# Designing a nanobody against ribosomal protein uL22

A methionine lies exposed on a helix of the bacterial large ribosomal subunit protein uL22, with valines and aspartates nearby. This surface is the target for a 113-residue nanobody, which has three binding loops (CDR1, CDR2 and CDR3) on a supporting framework. All structures and binding effects described here are computed, not measured.

Target sequence: MTATAALRHLRMSPRKLRPLCNEVRGKKVGDAVSFLMACRRKAAVPLLKLVRSAVANADRKGGVDVDNLYIRELLCDQGVTMKRWLTRAKGSASPILKRSSHLKVVLDEFTQ

Starting nanobody: QVQLQESGGGLVQAGGSLRLSCAASGNIRSANDRGWYRQAPGKEREFVAAILSSGRIYYADSVKGRFTISRDNAKNTVYLQMNSLKPEDTAVYYCASIPLLYWGQGTQVTVSS

This is the structural model for those sequences.
């Protein structure tokens, strides 16, 4: 039984996201949701949204015990990095890198 | 479908204690993992505590050491013991099933100075 969700073009660096992904990968969704909700880090917000979306997708399909779902896969890929800079007549600007990420989660049911 | 019933709210002086209850009934298949959330007027709803069917417990930093979550499986009831209450704890407290966040009706907790 598989349900998925994705968040593409997230304006957040993979370096902020991957530690939390590593913490929740393999966990039951109840543990993952609770951990992310208790977590104070900004990266927890989009990750929580992603997991909840996947759980809702699984629930919508029916025939699924959401208490028995776990995070089988959780991928955090680097997205497009954009350069921003400001050019002024008097000042100088250095490039500012705006990194992005793509997240994908795959849920499955535990089998006994 | 699951039904969640909160009780135990009320008015209490700062430093006091309250115990909230969350009873589950109906189709409780997806209500084994439960948590408490709260919403003060003009603020976003925030996480307070969760207790999972495995026994694992989570607390928000703002309530650690003051609040204790527990479960009575025979009654399908989750409790939140709130000690050393502060005016900042004033909010409507909601019980929810996790992870889908099916909500109860809420119970008001008011902490006066």
């Amino acid at each position: 039984m598989t349900a998925t969700a994705a968040l593409r073009h997230l304006r957040m660096s993979p370096r902020k996201l991957r530690p939390l992904c590593n913490e929740v990968r393999g966990k039951k969704v109840g543990d993952a949701v609770s951990f992310l909700m208790a977590c104070r880090r900004k990266a927890a917000v989009p990750l929580l949204k992603l997991v909840r979306s996947a759980v809702a997708n699984a629930d919508r399909k029916g025939g699924v015990d959401v208490d028995n779902l776990y995070i089988r896969e959780l991928l955090c890929d680097q997205g497009v990095t954009m350069k921003r800079w400001l050019t002024r007549a008097k000042g100088s600007a250095s490039p500012i890198l705006k990194r992005s990420s793509h997240l994908k989660v795959v849920l499955d049911e535990f089998t006994q | 479908q699951v039904q969640l019933q909160e009780s135990g709210g009320g008015l209490v002086q700062a430093g006091g204690s309250l115990r909230l209850s969350c009873a589950a009934s109906g189709n409780i298949r997806s209500a084994n993992d439960r948590g408490w959330y709260r919403q003060a007027p003009g603020k976003e709803r925030e996480f307070v505590a969760a207790i999972l069917s495995s026994g694992r417990i989570y607390y928000a930093d703002s309530v650690k050491g003051r609040f204790t979550i527990s479960r009575d499986n025979a009654k399908n009831t989750v409790y939140l013991q709130m000690n050393s209450l502060k005016p900042e704890d004033t909010a409507v407290y909601y019980c929810a099933s996790i992870p889908l966040l099916y909500w109860g009706q809420g119970t008001q907790v008011t902490v006066s100075s």

Numbering is sequential along each chain and follows no antibody scheme. Every swap is made in the binder, on the best design so far, and judged against that design.

## 1. L52A, R56L, Y58G and L101T

In the binder's CDR2, Leu52 rests on target Gly30 and Asp31, Arg56 forms a salt bridge with Asp31, and Tyr58 hydrogen-bonds to Asp31 while covering Ser34 and Phe35. In CDR3, Leu101 meets target Met37 and Arg52. How does replacing them affect affinity?

Predicted affinity falls sharply, and no reliable binding arrangement emerges. Stripping the side chains around target Asp31 is a plausible cause, though no swap can be singled out.

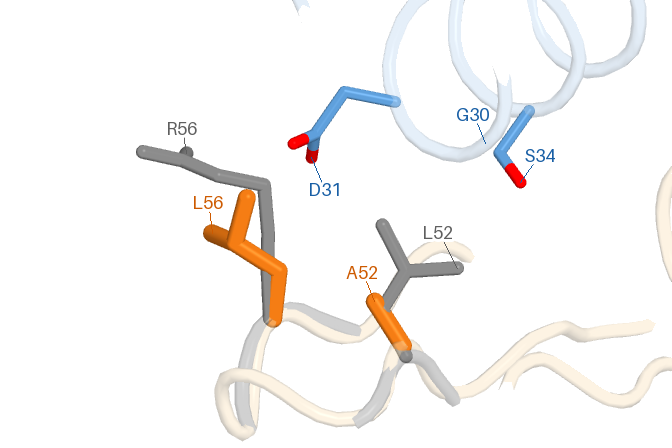
R56L and L52A are laid onto the earlier pose near target Gly30, Asp31 and Ser34, with old side chains gray, new ones orange and target residues blue. In every panel, a dashed line is a polar contact in that particular model; some don't hold up in repeat predictions, and the text doesn't count them.

## 2. N32Y and A50V

Binder Asn32, in CDR1, hydrogen-bonds to target Asp67, while Ala50, in CDR2, grazes target Ser34. Do bulkier residues here make a better or a worse binder?

A far worse one, by prediction, with no dependable placement on the target. Either larger side chain might crowd the interface.

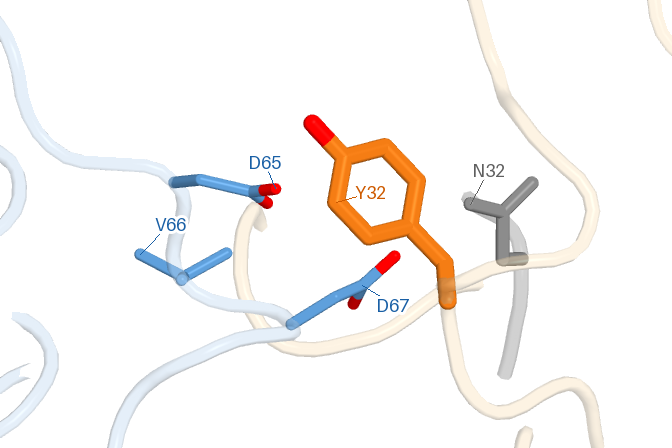
N32Y is overlaid on the earlier pose beside target Asp65, Val66 and Asp67.

## 3. R29E, L52N, Y58T and L100I

Binder Arg29 skims target Asp65 and Asp67, binder Leu52 and Tyr58 flank target Asp31, and binder Leu100 nestles against target Val55, Ala56, Asp59 and Val66. Will the target be held less tightly after these swaps?

Yes, much less tightly in the model, which cannot settle on a complex. Glutamate may be repelled by the aspartates, and threonine probably cannot cover what the tyrosine ring does.

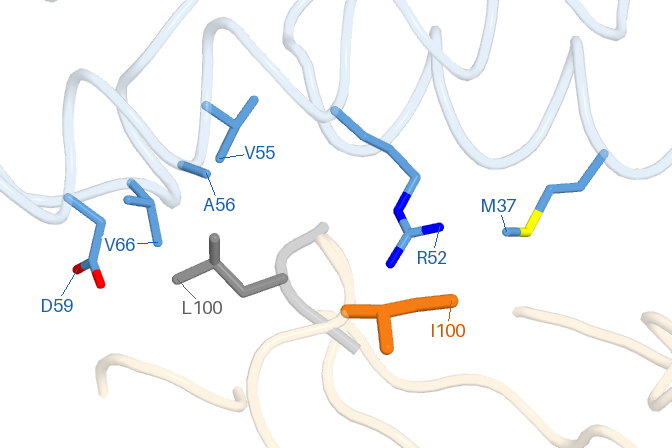
L100I is placed on the earlier pose among target Val55, Ala56, Asp59 and Val66.

## 4. N32D and L101T

Binder Asn32 bonds to target Asp67, and binder Leu101 lies against target Met37 and Arg52. Is a variant with aspartate and threonine there worth pursuing?

No, it is expected to bind far worse, and its position on the target is uncertain. The new aspartate would face another negative charge, while threonine would offer the methionine less nonpolar surface.

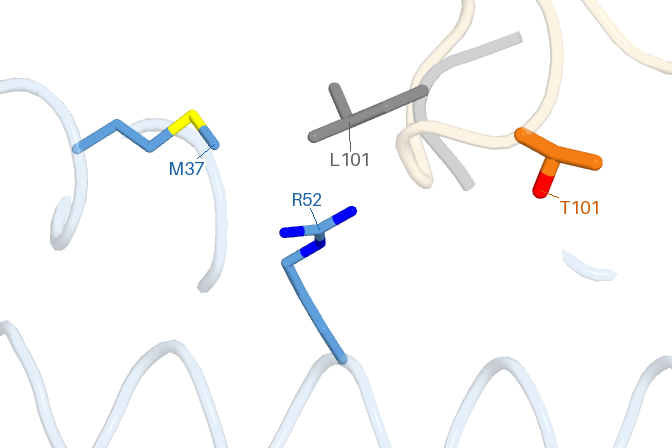
L101T is superimposed on the earlier pose by target Met37 and Arg52.

## 5. S30E, A31P, L100W and L101D

Binder Ser30 brushes target Val66 and Asp67, and binder Ala31 just reaches Asp67. The CDR3 leucines span target residues including Met37, Val55 and Val66. Do these swaps leave binding intact?

No, modelled binding is severely impaired, leaving no trustworthy contacts to inspect. Possible causes include placing a charge against methionine, another near aspartate, and an oversized ring among valines.

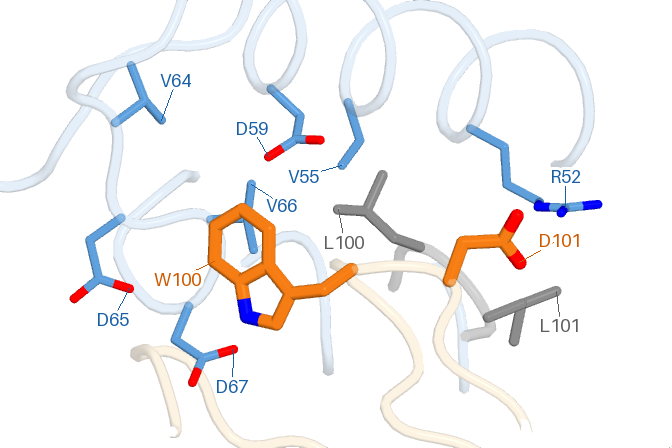
L100W and L101D are laid onto the earlier pose near target Arg52, Val55, Asp59 and Val66.

## 6. R29Q, N32K, D33H and L101Y

Binder Arg29, Asn32 and Asp33 gather around target Asp67, the last bringing a like charge close. Binder Leu101 touches target Met37 and Arg52. What do these swaps do to affinity?

Predicted affinity stays about the same, so the starting design is kept. Binder Lys32 leans on target Asp67, which Gln29 and His33 touch lightly. Binder Tyr101 keeps the leucine's partners, while Pro99 loses target Val33. These positions seem to tolerate some change, although gains and losses could be cancelling.

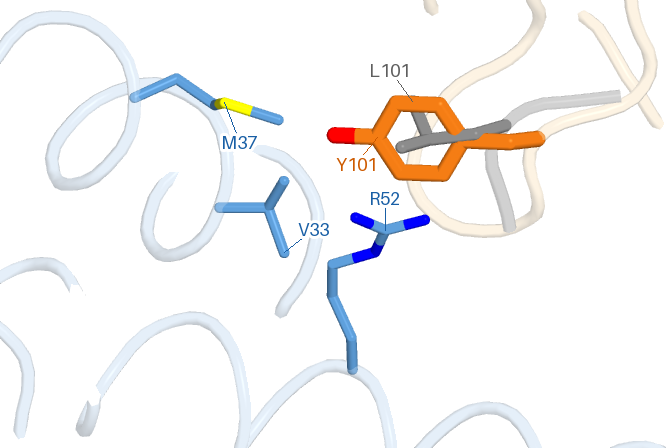
L101Y appears with target Val33, Met37 and Arg52.

## 7. Y58F

Binder Tyr58 hydrogen-bonds to target Asp31 and lies over Ser34 and Phe35. Is the binder better or worse without that residue's hydroxyl?

Worse, according to the prediction. Phe58 retains only the contact with target Ser34, and binder Leu100 slips off target Val66. The hydroxyl probably helps both by bonding and by positioning the ring.

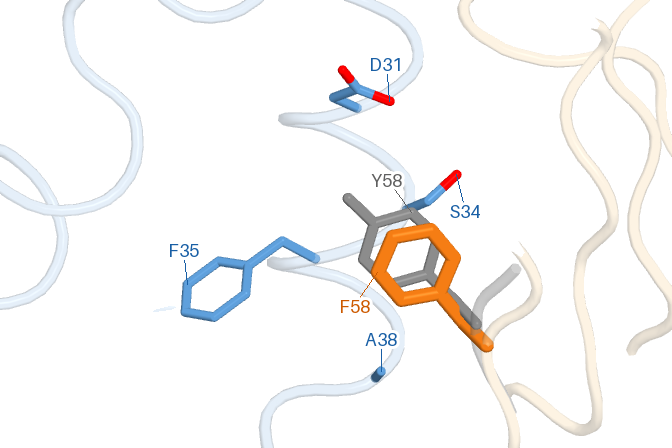
Y58F is shown beside target Asp31, Ser34, Phe35 and Ala38.

## 8. L52S, I98D, L100K and L101Q

Binder Leu52 sits on target Gly30 and Asp31, Ile98 on target Val33, and the CDR3 leucines on the patch around target Met37 and Val55. Will polar replacements loosen the grip?

Yes, predicted binding is weaker. Yet binder Asp98 and Lys100 form salt bridges with target Arg52 and Asp59, respectively, and binder Ser52 and Ser54 bond to target Asp31 as Arg56 lets go. The leucines' packing against target Met37, Val55 and Ala56 disappears, suggesting that the new charge pairs cannot repay the lost nonpolar contact.

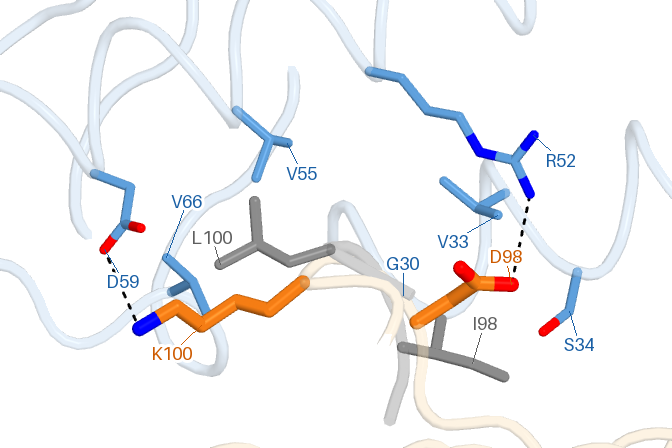
L100K and I98D are shown with target Val33, Arg52, Asp59 and Val66.

## 9. Y59R

Binder Tyr59, in CDR2, makes only glancing contact with target Ala38. Is the arginine variant worth pursuing?

No, its computed binding is far worse, with no convincing docked arrangement. So slight a contact does not explain this; the tyrosine may support the nanobody's own structure.

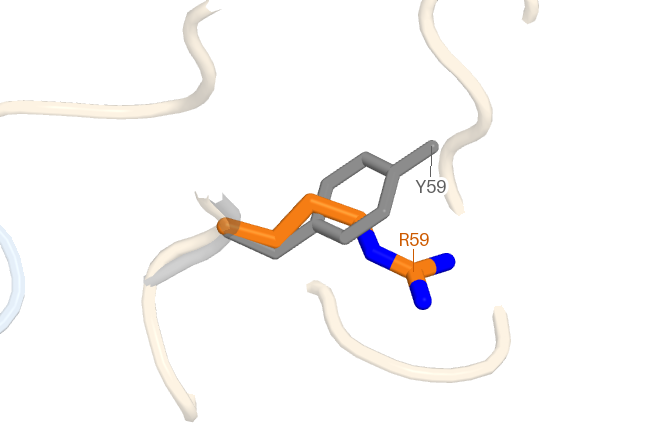
Y59R is overlaid on the earlier pose, with no target residue close enough to draw.

## 10. L52P

Binder Leu52 presses against target Gly30 and Asp31. Does proline leave binding intact?

Yes, and predicted binding improves, making this the best design so far. Pro52 stays against target Asp31, which gains a hydrogen bond from binder Ser54 and loses its salt bridge with binder Arg56. Proline restricts the backbone and may hold CDR2 in a shape that suits this helix.

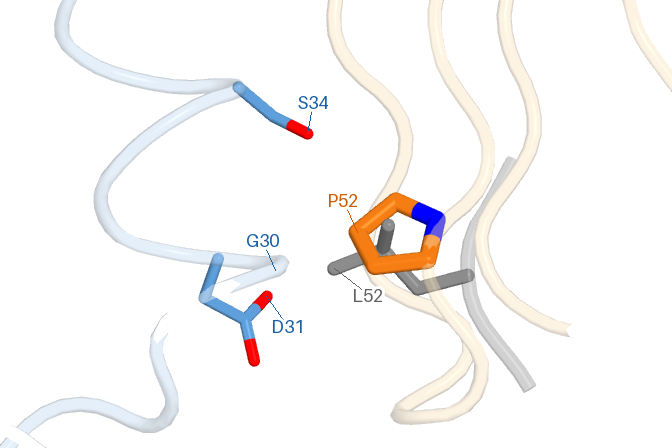
L52P is shown near target Gly30, Asp31 and Ser34.

## 11. R29K, S54R, Y58D and P99G

With Pro52 in place, binder Arg29 skims target Asp65 and Asp67, and Ser54 bonds to target Asp31. Binder Tyr58 here covers target Ser34, Phe35 and Ala38, and Pro99 meets target Val29, Val55 and Val66. How does affinity respond to these swaps?

It is predicted to drop steeply, and the complex is left unresolved. Aspartate at 58 could repel target Asp31, and glycine has no side chain to offer the valines.

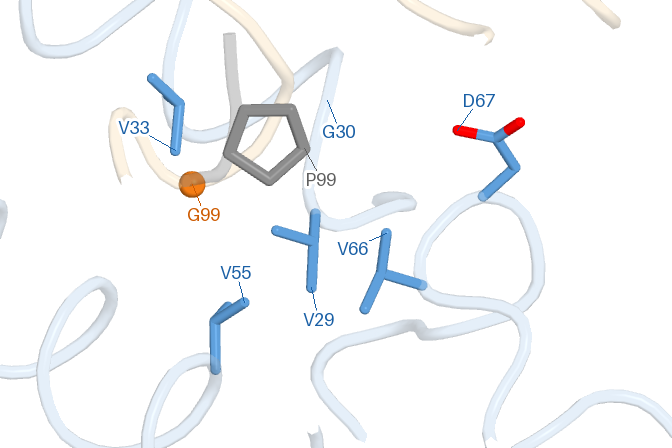
P99G is shown with target Val29, Val33, Val55 and Val66.

## 12. N32P and P99L

Binder Asn32 has a backbone hydrogen bond with target Asp67, and binder Pro99 sits among the target's valines. Do these swaps make a better or a worse binder?

A better one, the model indicates, and both are carried forward. Pro32 rests on target Asp67, while Leu99 touches target Val29, Val33 and Val66. Elsewhere, binder Tyr37 bonds to target Arg52, Ser53 bonds to target Asp67, and Pro52 reaches target Ser34. Leucine may fit the valine cluster better, but either swap could be responsible.

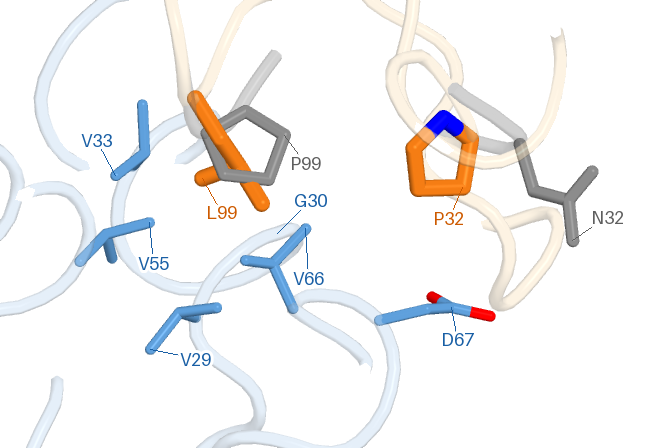
P99L and N32P appear beside target Val29, Val33, Val66 and Asp67.

## 13. Y58F and I98F

Binder Tyr58 bonds to target Asp31. Binder Ile98 contacts target Val33 and Met37, with a backbone hydrogen bond to Arg52. Will phenylalanine at both positions hold the target less tightly?

Yes, less tightly by prediction. Phe58 keeps its ring contacts but loses the bond, and Phe98 gives up target Val33. Binder Tyr37 also releases target Arg52, though Leu99 gains target Gly30. The missing hydroxyl could suffice, as in variant 7, so the effect of I98F is unclear.

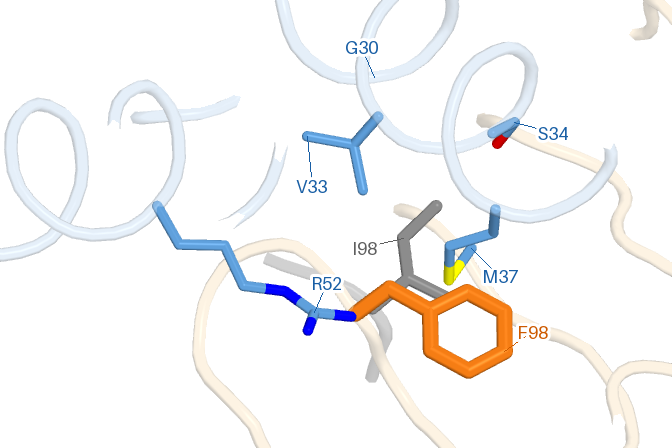
I98F is shown with target Val33, Met37 and Arg52.

## 14. P52H, S53Q, L99Y and L100K

Binder Pro52 lies on target Gly30, Asp31 and Ser34, and Ser53 bonds to target Asp67. Binder Leu99 occupies the valine cluster, and Leu100 touches target Asp59. Does binding survive these swaps?

No, it is predicted to suffer badly, and no credible complex forms. The larger residues may not fit, and lysine at 100 again brings charge to a mostly nonpolar patch.

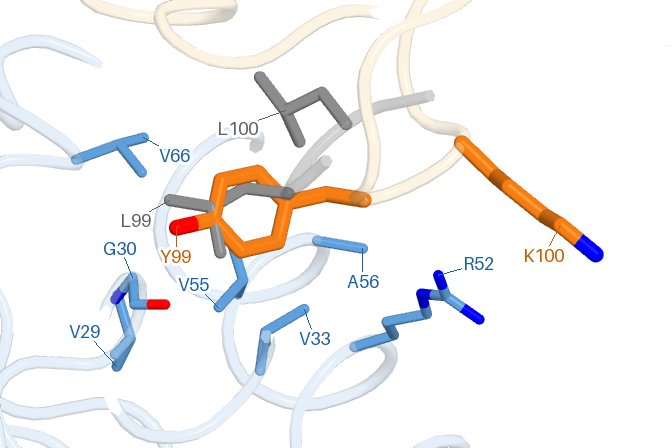
L99Y and L100K appear among target Val29, Val33, Val55 and Val66.

## 15. R56S

Binder Arg56 now only grazes target Asp31. What effect does serine have on affinity?

None that the prediction can discern, so the swap is not kept. Ser56 does hydrogen-bond to target Asp31, but that bond may merely replace one made with water.

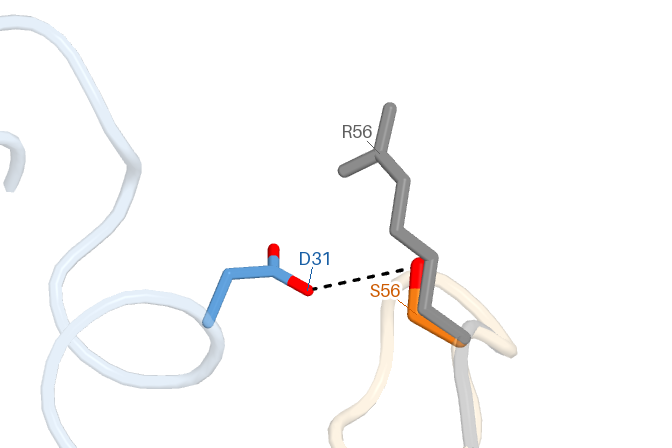
R56S is shown next to target Asp31.

## 16. R29F, R56K, Y58R and L100D

Binder Arg29 now forms a salt bridge with target Asp65. Binder Arg56 brushes target Asp31, Tyr58 bonds to it, and Leu100 meets target Asp59. Is this variant a better or a worse binder?

Far worse, as modelled. Arg58 pairs with target Asp31 but approaches the positive target Lys27. Phe29 finds no lasting contact, Lys56 stays marginal, and Asp100 lies against target Arg52. Binder Pro32, Ser53 and Ser54 lose contacts, although Asp33 gains a backbone bond to target Asp67. Repulsion and scattered losses probably outweigh the new salt bridge.

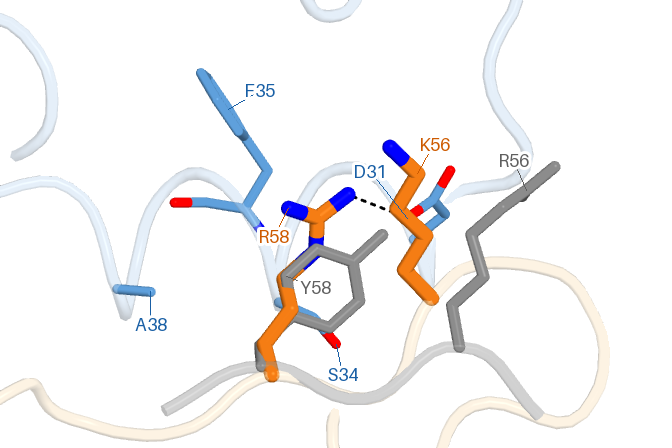
Y58R and R56K are shown with target Asp31, Ser34, Phe35 and Ala38.

## 17. I28T, P32S, R56S and I57T

Binder Ile28 and Ile57 have no consistent target contact, Pro32 rests on target Asp67, and Arg56 skims target Asp31. Will these swaps weaken the hold?

No, predicted binding is tighter, and all are kept. Ser32 both touches and hydrogen-bonds to target Asp67, which loses its bond with binder Ser53. Ser56 hardly reaches target Asp31, and neither threonine engages the target. Serine at 32 may suit the aspartate, but the contacts do not fully explain the gain.

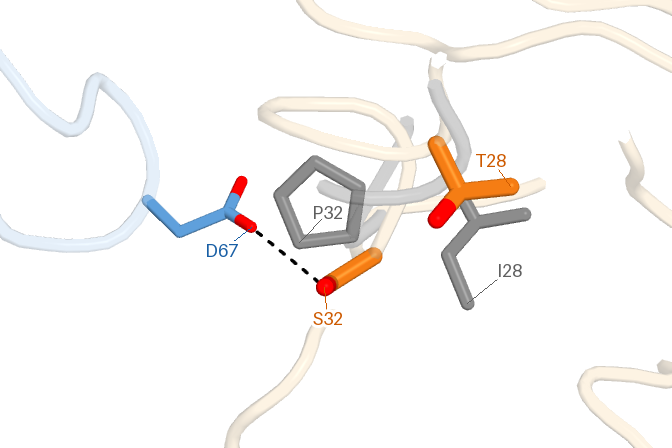
P32S and I28T are shown with target Asp67.

## What does this target want from a binder?

Variant 17 is the overall best and is predicted to bind far better than the start. It carries I28T, N32S, L52P, R56S, I57T and P99L.

Its sequence: QVQLQESGGGLVQAGGSLRLSCAASGNTRSASDRGWYRQAPGKEREFVAAIPSSGSTYYADSVKGRFTISRDNAKNTVYLQMNSLKPEDTAVYYCASILLLYWGQGTQVTVSS

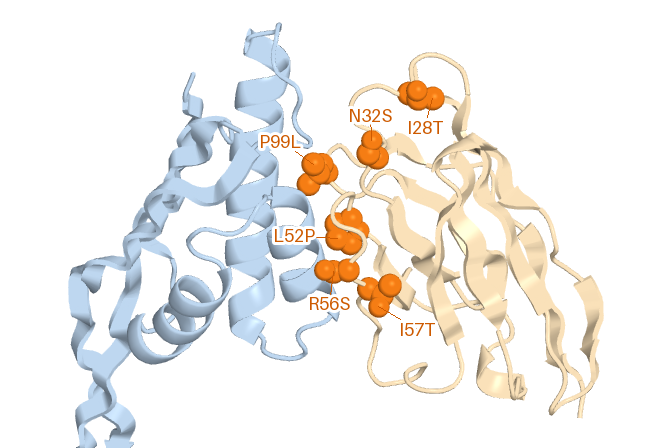
The whole final complex shows the target in pale blue and the binder in pale orange, with side chains that differ from the start as orange spheres.

The predictions favor a nonpolar CDR3, with Ile98, Leu99 and Leu100 covering the target's valines and Met37. Position 101 appears to accept leucine or tyrosine against target Arg52. The framework, never varied here, also takes part: Tyr37 and Phe47 lie on target Met37, and Asp61 pairs with target Arg40.

Around target Asp31, they favor proline at binder position 52, serine at 54 and tyrosine at 58, hydroxyl included, while 56 can be arginine or serine. Beside target Asp67, position 32 accommodates several residues, with serine in the best design.

They argue against removing the hydroxyl of binder Tyr58 or putting arginine at 59. Less certainly, because those swaps come in groups, they also disfavor new acidic residues in CDR1 and charged ones at 98, 100 or 101, even where a salt bridge can form.